# Building a Minibinder for a DUF5082 Protein, One Mutant at a Time

The target is a DUF5082 domain-containing protein from Shouchella, and the binder is an 82-residue minibinder.

Target sequence: MSDLQSVIQSMREVQQRLDNSSKTIFGLAKAKAESEKAYKIALRQEILTLKAAGHPATLILELAKGNEKIASLRLDRDIARETYKAGLDAMNNLRTEASLLQSILRWQNDMGS

Starting binder sequence: NEFEREFRILLQLLRFLARKAEENGASKSVRKFVERLEDKVEREFAKFLGTDGDAEDFSEAMQIILRLLRKAYEKIIKEKRR

Predicted structure:
Amino acid sequence: MSDLQSVIQSMREVQQRLDNSSKTIFGLAKAKAESEKAYKIALRQEILTLKAAGHPATLILELAKGNEKIASLRLDRDIARETYKAGLDAMNNLRTEASLLQSILRWQNDMGS
Amino acid sequence: NEFEREFRILLQLLRFLARKAEENGASKSVRKFVERLEDKVEREFAKFLGTDGDAEDFSEAMQIILRLLRKAYEKIIKEKRR
């Protein structure tokens, strides 16, 4: 197999990984949105419960965030946010790699053509 | 896994660029730059084989390596235009 054919195969592999990453990132975006929704709904309900119980307005948010279920949902949201950011970073690296491969292939085609 | 596959692609590209640099009569300086980058990629690969790496550290390493790879490519092209 020629060196140029090897570079072409690398480009195909990177493109396949970009296609797969697009499906993965869509799922990560959905998980992030769902975890944010779940946290915000639960947090609002806890805030209303604490207000009805007579807790001082200046403390209600910190008290609500300290609730075990709210803290667990916040962790889930934070994990989903970071997982989504990592997925975007990986896709950007793949795009940069594809751009470099494309430049190299264009350079080789100009020489061979 | 994907770390291994990516490092394989990077090393393949570096070997391709090294060969093209020799064919085009690249200077000793440019050939040494490509050799040092090859060593860096191997060191990063060894780090991630040791199960110490995570996705964030890998993404940072990849950004640096891809920047240096583009620089190596540009150095090779610049010498050919002379």

Structures and outcomes alike are computed, not measured: every effect reported here rests on how a structure prediction model scored the interface.

## 1. Phe16→Tyr

The first mutant carried a single mutation in the binder's helix 1, Phe16→Tyr. Predicted binding after this change was weaker, so the starting design remained the baseline. In that baseline, Phe16 lay against the target's Asp3, Val7, Ile104 and Gln108, a mostly greasy patch with polar edges. The model could not place the mutant with confidence, so its new contacts are unknown. One plausible reason for the drop is that tyrosine's added hydroxyl sat poorly in a spot that suited a plain aromatic ring.

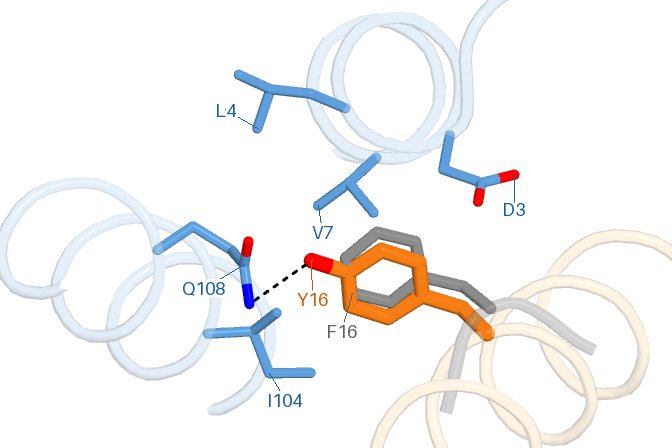
Phe16→Tyr in close-up, with the old side chain in gray, the new one in orange and target residues Asp3, Leu4, Val7, Ile104 and Gln108 in blue. In every panel, a dashed line is a polar contact in that particular model; some don't hold up in repeat predictions, and the text doesn't count them.

## 2. Arg5→His and Ile9→Phe

This mutant changed two neighboring positions on helix 1, Arg5→His and Ile9→Phe. Relative to the baseline, the pair was predicted to make the interaction with the target weaker, and the baseline stayed put. Both original residues sat at the margin of the interface: Arg5 had only slight contact with the target's Glu13 and Arg17, and Ile9 only slight contact with Ser10, Glu13, Arg17 and Glu97. No reliable pose came back for the mutant. Phenylalanine is bulkier than isoleucine and may have crowded this mostly polar stretch, but the two mutations were never separated.

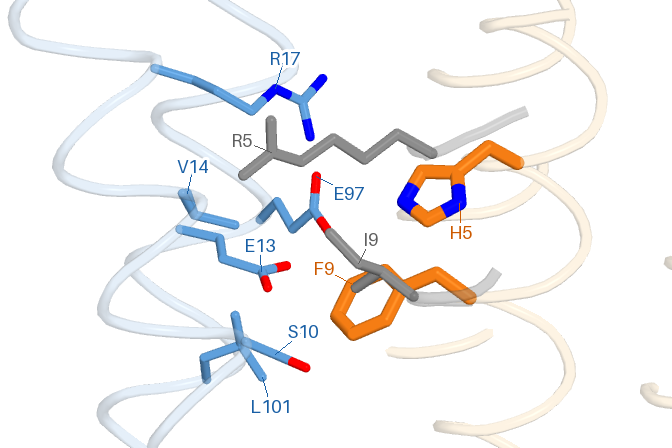
Arg5→His and Ile9→Phe beside target residues Ser10, Glu13, Val14, Arg17, Glu97 and Leu101.

## 3. Glu6→Phe, Phe16→His and Lys20→His

Three helix 1 positions changed together here: Glu6→Phe, Phe16→His and Lys20→His. The affinity prediction was a large decline from the baseline, which was kept. All three residues had been busy. Glu6 formed a salt bridge with the target's Arg17, though it also sat near the like-charged Glu97. Phe16 filled the patch described above, and Lys20 lay on Trp107 and hydrogen-bonded to Gln108. The mutant's own pose was uncertain. Losing the negative charge opposite Arg17 probably hurt, but the blame cannot be divided among the three.

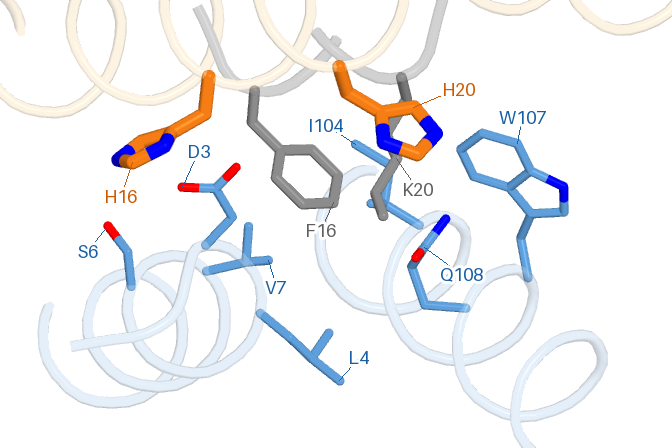
Phe16→His and Lys20→His, laid onto the earlier design's pose, near target residues Asp3, Leu4, Ser6, Val7, Ile104, Trp107 and Gln108.

## 4. Arg5→Gln and Arg8→Asp

The next mutant combined Arg5→Gln with Arg8→Asp, both on helix 1. Modeling suggested that the pair loosened binding to the target relative to the baseline, which was unchanged. Arg5 had slight contact with the target's Glu13 and Arg17, and Arg8 slight contact with Glu13. The mutant's placement was not trustworthy, so the new contacts cannot be read. Charge offers a likely reason: Arg8→Asp swaps a positive group near Glu13 for a negative one, which would tend to repel it.

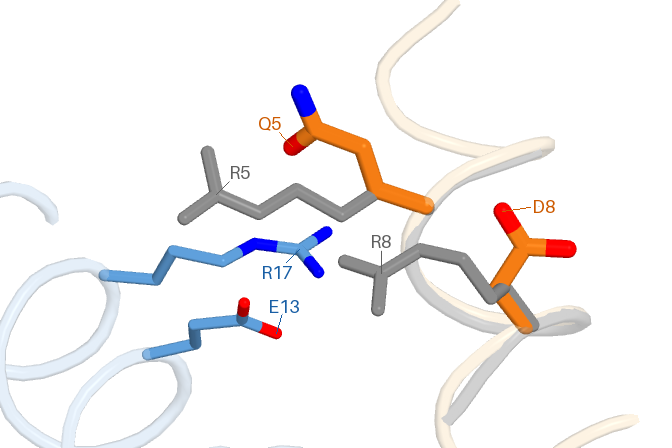
Arg5→Gln and Arg8→Asp, with target residues Glu13 and Arg17.

## 5. Glu6→Ala and Arg70→Met

This mutant paired Glu6→Ala on helix 1 with Arg70→Met on helix 3. The prediction was strongly destabilizing for binding, and the baseline carried on. Glu6 had supplied the salt bridge to the target's Arg17. Arg70 had hydrogen-bonded to Ser99 while resting against Leu100. The model gave no dependable pose for the mutant, but neither alanine nor methionine has a charged group, so both polar links were probably lost. Which loss mattered more is unknown.

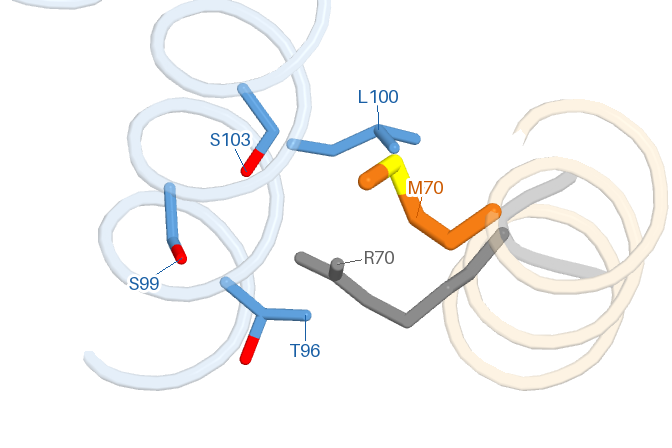
Arg70→Met, laid onto the earlier design's pose, near target residues Thr96, Ser99, Leu100 and Ser103.

## 6. Met62→His

A single mutation on helix 3 came next: Met62→His. Predicted binding was far stronger, and this mutant became the new baseline. Met62 had made only slight contact with the target's Asn93 and Glu97. His62 lay against Asn93 and hydrogen-bonded to Glu97. Two contacts disappeared elsewhere, Leu69 against Leu100 and the hydrogen bond from Arg70 to Ser99, yet the prediction still rose sharply. The likely reason is polarity: histidine can hydrogen-bond to an acidic neighbor, and methionine's side chain is poorly suited to that.

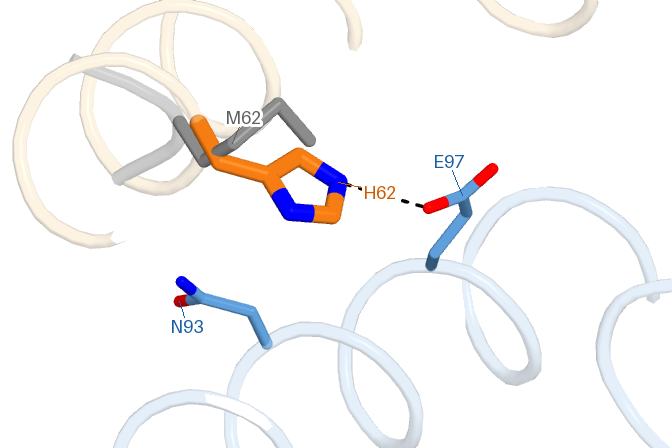
Met62→His beside target residues Asn93 and Glu97.

## 7. Lys20→Phe and Leu66→Met

Built on the His62 design, this mutant joined Lys20→Phe on helix 1 to Leu66→Met on helix 3. Relative to the baseline, the pair was predicted to make the interaction much weaker, and it was not carried forward. Lys20 had lain along the target's Trp107 and Gln108, with a hydrogen bond to Gln108. Leu66 had nestled among Asn93, Thr96 and Glu97. The mutant's pose was again unclear. Phenylalanine cannot replace lysine's side-chain hydrogen bond, which may be part of the cost, though the role of Leu66→Met remains open.

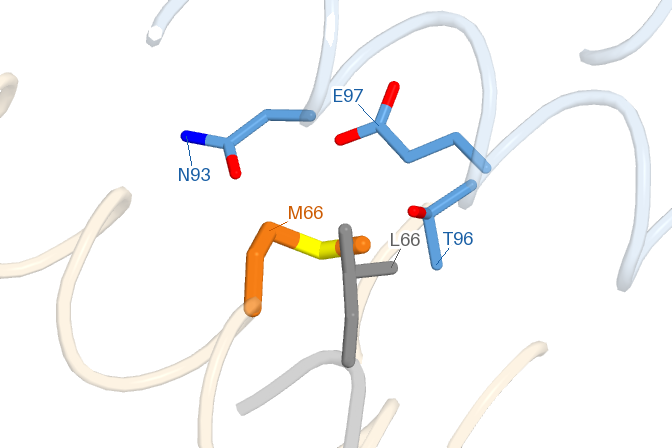
Leu66→Met near target residues Asn93, Thr96 and Glu97.

## 8. Phe16→Tyr, on the new baseline

Phe16→Tyr returned, this time with His62 in place. The affinity prediction showed no real departure from the baseline, which was retained. Here the model did place the mutant. Tyr16 kept the contacts with the target's Asp3, Val7, Ile104 and Gln108 and added a hydrogen bond to Gln108. Meanwhile, Lys20 lost its own hydrogen bond to that same residue. One polar contact seems to have been traded for another, which would fit the flat result.

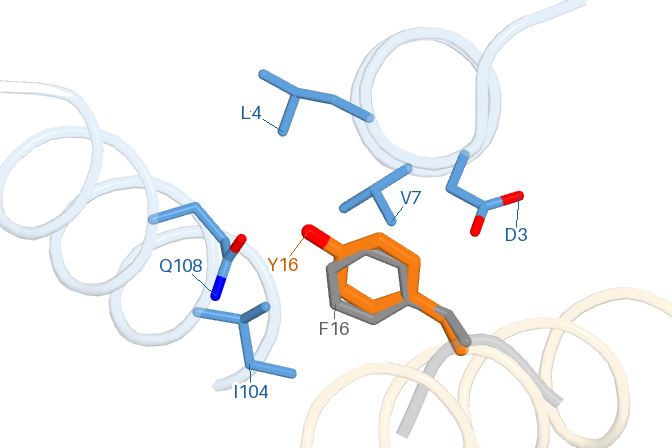
Phe16→Tyr on the His62 design, with target residues Asp3, Leu4, Val7, Ile104 and Gln108.

## 9. Glu6→Arg, Arg8→Met and Leu10→Ile

Three helix 1 mutations came together: Glu6→Arg, Arg8→Met and Leu10→Ile. The modeled complex suggested about the same binding as the baseline, which stayed. Arg6 now sat near the like-charged Arg17 of the target, but it formed a salt bridge with Glu97 and touched Leu94. Met8 gave up Arg8's salt bridge with Glu13, while Ile10 settled against Glu97. Position 6 lies between a positive and a negative target residue, so reversing its charge may simply have exchanged one partner for the other.

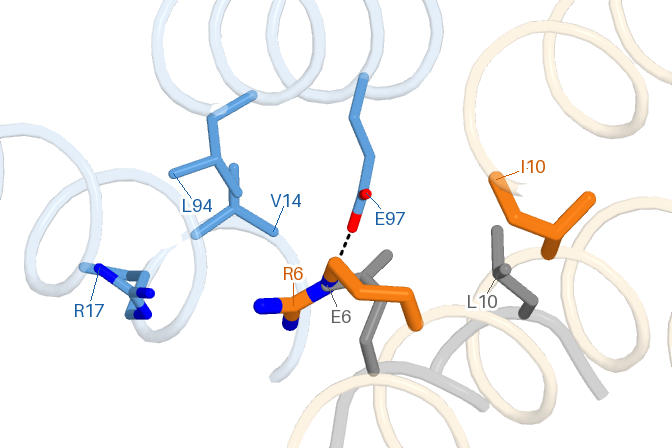
Glu6→Arg and Leu10→Ile near target residues Val14, Arg17, Leu94 and Glu97.

## 10. Arg5→Tyr, Glu6→Asp and Arg8→Asp

The same stretch of helix 1 changed again, with Arg5→Tyr, Glu6→Asp and Arg8→Asp. The prediction was strongly destabilizing for binding, and the baseline held. Before the change, Glu6 paired with the target's Arg17 and Arg8 with Glu13, while Arg5 had only slight contact with both. The mutant had no reliable pose. Aspartate at position 8 again puts a negative charge near Glu13, a probable source of repulsion, though the three mutations cannot be told apart.

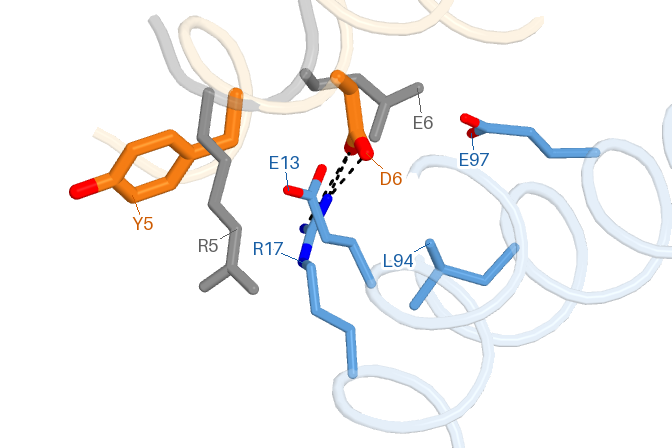
Arg5→Tyr and Glu6→Asp near target residues Glu13, Arg17, Leu94 and Glu97.

## 11. Arg5→Asp, Leu13→Ile and Gln63→Lys

This mutant combined Arg5→Asp and Leu13→Ile on helix 1 with Gln63→Lys on helix 3. Predicted binding was stronger, and the triple mutant became the new baseline. The direct contacts changed little. Asp5 had slight contact with the target's Arg17, Ile13 kept Leu101 but gave up Ile104, and Lys63 stayed at the edge of Asn93. Elsewhere, the backbone of Glu2 hydrogen-bonded to Arg17, Ile9 reached Val14 and Leu69 met Leu100, while Lys20 lost its hydrogen bond to Gln108. A negative charge near Arg17 is a sensible fit, but the contacts don't show which mutation helped.

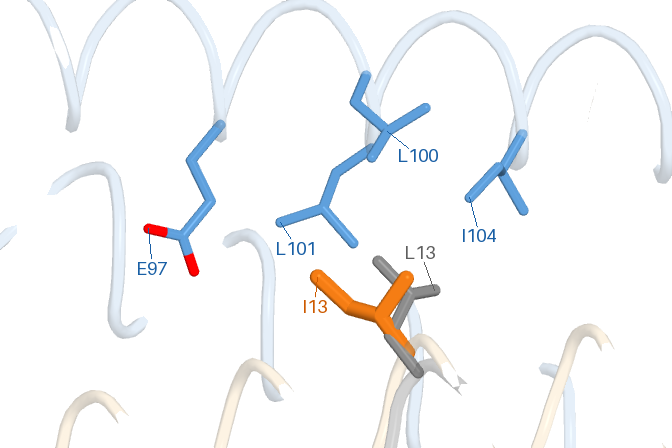
Leu13→Ile near target residues Glu97, Leu100, Leu101 and Ile104.

## 12. Ala18→Arg, Asp39→Glu and Tyr73→His

Next came Ala18→Arg on helix 1, Asp39→Glu on helix 2 and Tyr73→His on helix 3. Relative to the baseline, the set was predicted to make the interaction neither stronger nor weaker, so the baseline was kept. Positions 18 and 39 had no steady contact with the target before or after. Tyr73 had lain against Leu100, Ser103, Ile104 and Trp107, with a hydrogen bond to the backbone of Ser103. His73 kept all but Leu100 and that hydrogen bond. Histidine is also aromatic, which may be why so much of the packing survived.

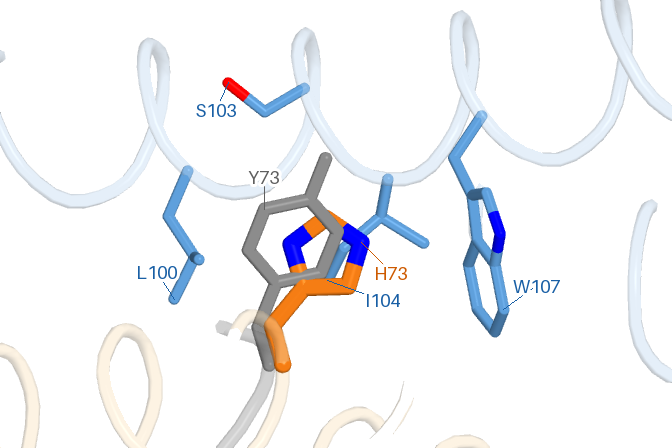
Tyr73→His near target residues Leu100, Ser103, Ile104 and Trp107.

## 13. Lys20→Pro and Tyr73→Lys

This mutant placed Lys20→Pro in helix 1 and Tyr73→Lys in helix 3. The affinity prediction was a large decline from the baseline, which was unchanged. Pro20 kept only slight contact with the target's Trp107, where Lys20 had packed. Lys73 held on to Ile104 and hydrogen-bonded to Ser103, but lost Leu100 and Trp107. Swapping an aromatic ring for a flexible charged chain probably weakened this greasy contact, and proline tends to disrupt helices, so either mutation could be responsible.

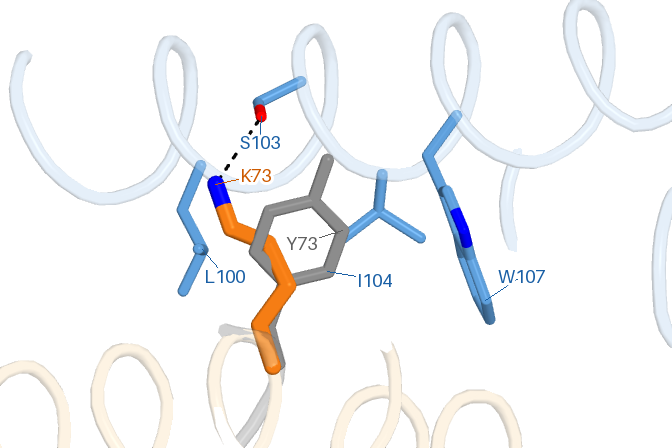
Tyr73→Lys near target residues Leu100, Ser103, Ile104 and Trp107.

## 14. Glu56→Asn and His62→Tyr

Two helix 3 positions changed here, Glu56→Asn and His62→Tyr. The modeled complex suggested much looser binding than the baseline, which stayed in place. The contacts do not explain why. Tyr62 still lay against the target's Asn93 and hydrogen-bonded to Glu97, just as His62 had. Asn56 even formed a hydrogen bond to Glu82, where Glu56 had faced a like charge. Arg70 lost a hydrogen bond to Ser103, but that seems a small change beside so large a predicted drop.

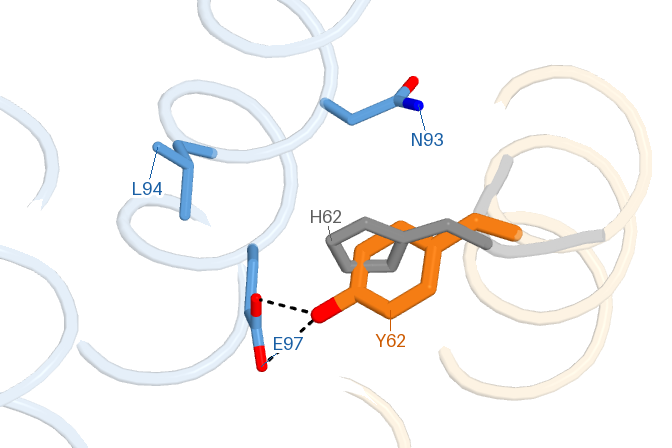
His62→Tyr near target residues Asn93, Leu94 and Glu97.

## 15. Ser59→Asn and Leu69→Ala

Helix 3 changed twice more, with Ser59→Asn and Leu69→Ala. The prediction was stabilizing for binding, and this mutant became the new baseline. Ser59 had touched the target only through a backbone hydrogen bond to Asn93. Asn59 kept that bond, and its side chain added another to the backbone of Ala86 while resting against Asp89 and Ala90. Ala69 retained only slight contact with Leu100. Asparagine's longer, polar side chain is the likelier source of the gain, although the two mutations were not tested apart.

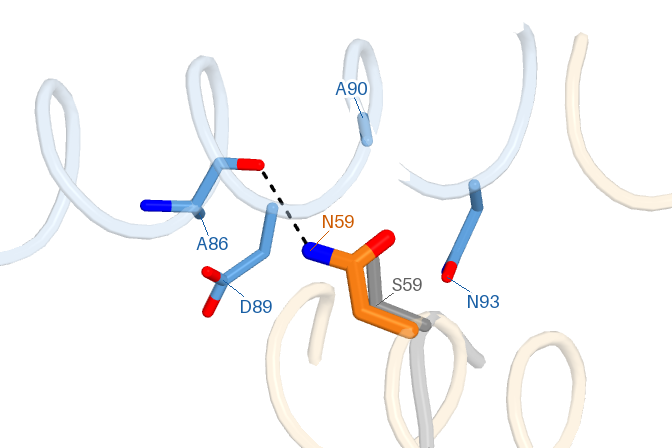
Ser59→Asn near target residues Ala86, Asp89, Ala90 and Asn93.

## 16. Phe16→Arg, Arg19→Lys and Tyr73→Ile

This mutant combined Phe16→Arg and Arg19→Lys on helix 1 with Tyr73→Ile on helix 3. Predicted binding was far weaker, so the baseline was kept. The binder shifted on the target. Arg16 kept Asp3 and hydrogen-bonded to Ser6, but lost Val7, Ile104 and Gln108. Lys19 lost Arg19's salt bridge with Asp3, and Ile73 no longer reached Ser103 or Trp107. Losing two aromatic rings from a largely greasy surface is a reasonable explanation, though all three mutations may have contributed.

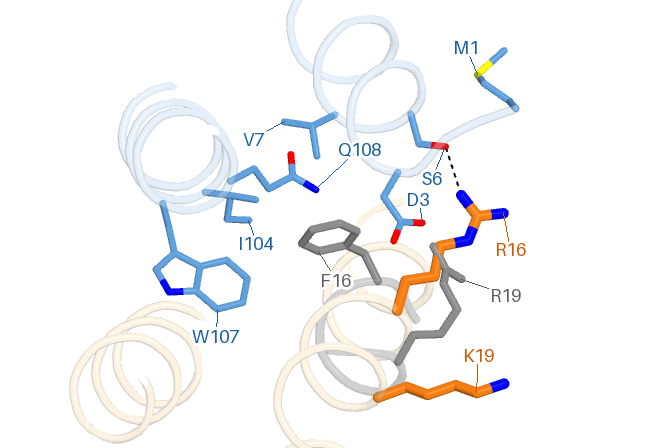
Phe16→Arg and Arg19→Lys near target residues Met1, Asp3, Ser6, Val7, Ile104, Trp107 and Gln108.

## The final design

The best design overall was the mutant from trial 15. It carries Arg5→Asp, Leu13→Ile, Ser59→Asn, Met62→His, Gln63→Lys and Leu69→Ala, and its predicted binding is far stronger than that of the starting design.

Final binder sequence: NEFEDEFRILLQILRFLARKAEENGASKSVRKFVERLEDKVEREFAKFLGTDGDAEDFNEAHKIILRLARKAYEKIIKEKRR

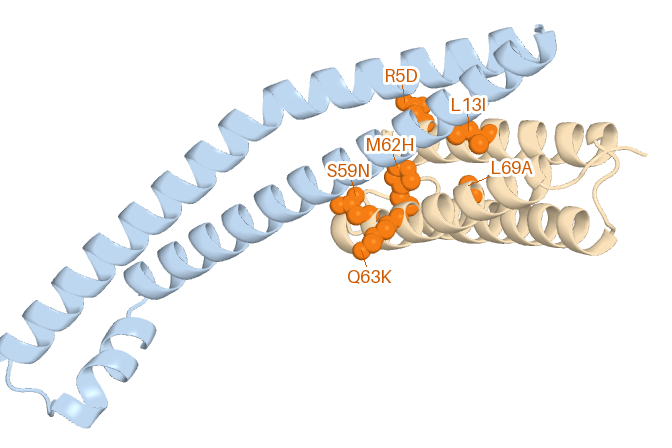
The whole final complex, with the target in pale blue, the binder in pale orange and the side chains that differ from the start shown as orange spheres.

## What this target wants from a binder

The predictions favor a binder that presents two helices, each matching a different mix of greasy and charged target residues. On helix 1, position 16 wants an aromatic ring against Val7 and Ile104. Phenylalanine is the safer choice, since tyrosine was worse in one background and neutral in another, and mutants with histidine or arginine there fell sharply. On helix 3, position 73 also favors an aromatic residue near Ile104 and Trp107: histidine was tolerated, while lysine and isoleucine appeared only in much weaker mutants.

Charge should be matched locally. Position 6 sits between Arg17 and Glu97, and either glutamate or arginine can find a partner there. Mutants with phenylalanine, alanine or aspartate did poorly, always alongside other mutations. Position 8 is best kept free of negative charge near Glu13. Arginine at position 19 pairs with Asp3, and lysine at position 20 suits Trp107 and Gln108, though no replacement at either was tested alone.

The clearest single lesson is histidine at position 62, beside Asn93 and Glu97. Tyrosine made the same listed contacts in a much weaker mutant, so contacts alone are not a full guide. Asparagine at position 59 looks promising for its reach toward Ala86, Asp89 and Ala90, with the caveat that it arrived together with Leu69→Ala.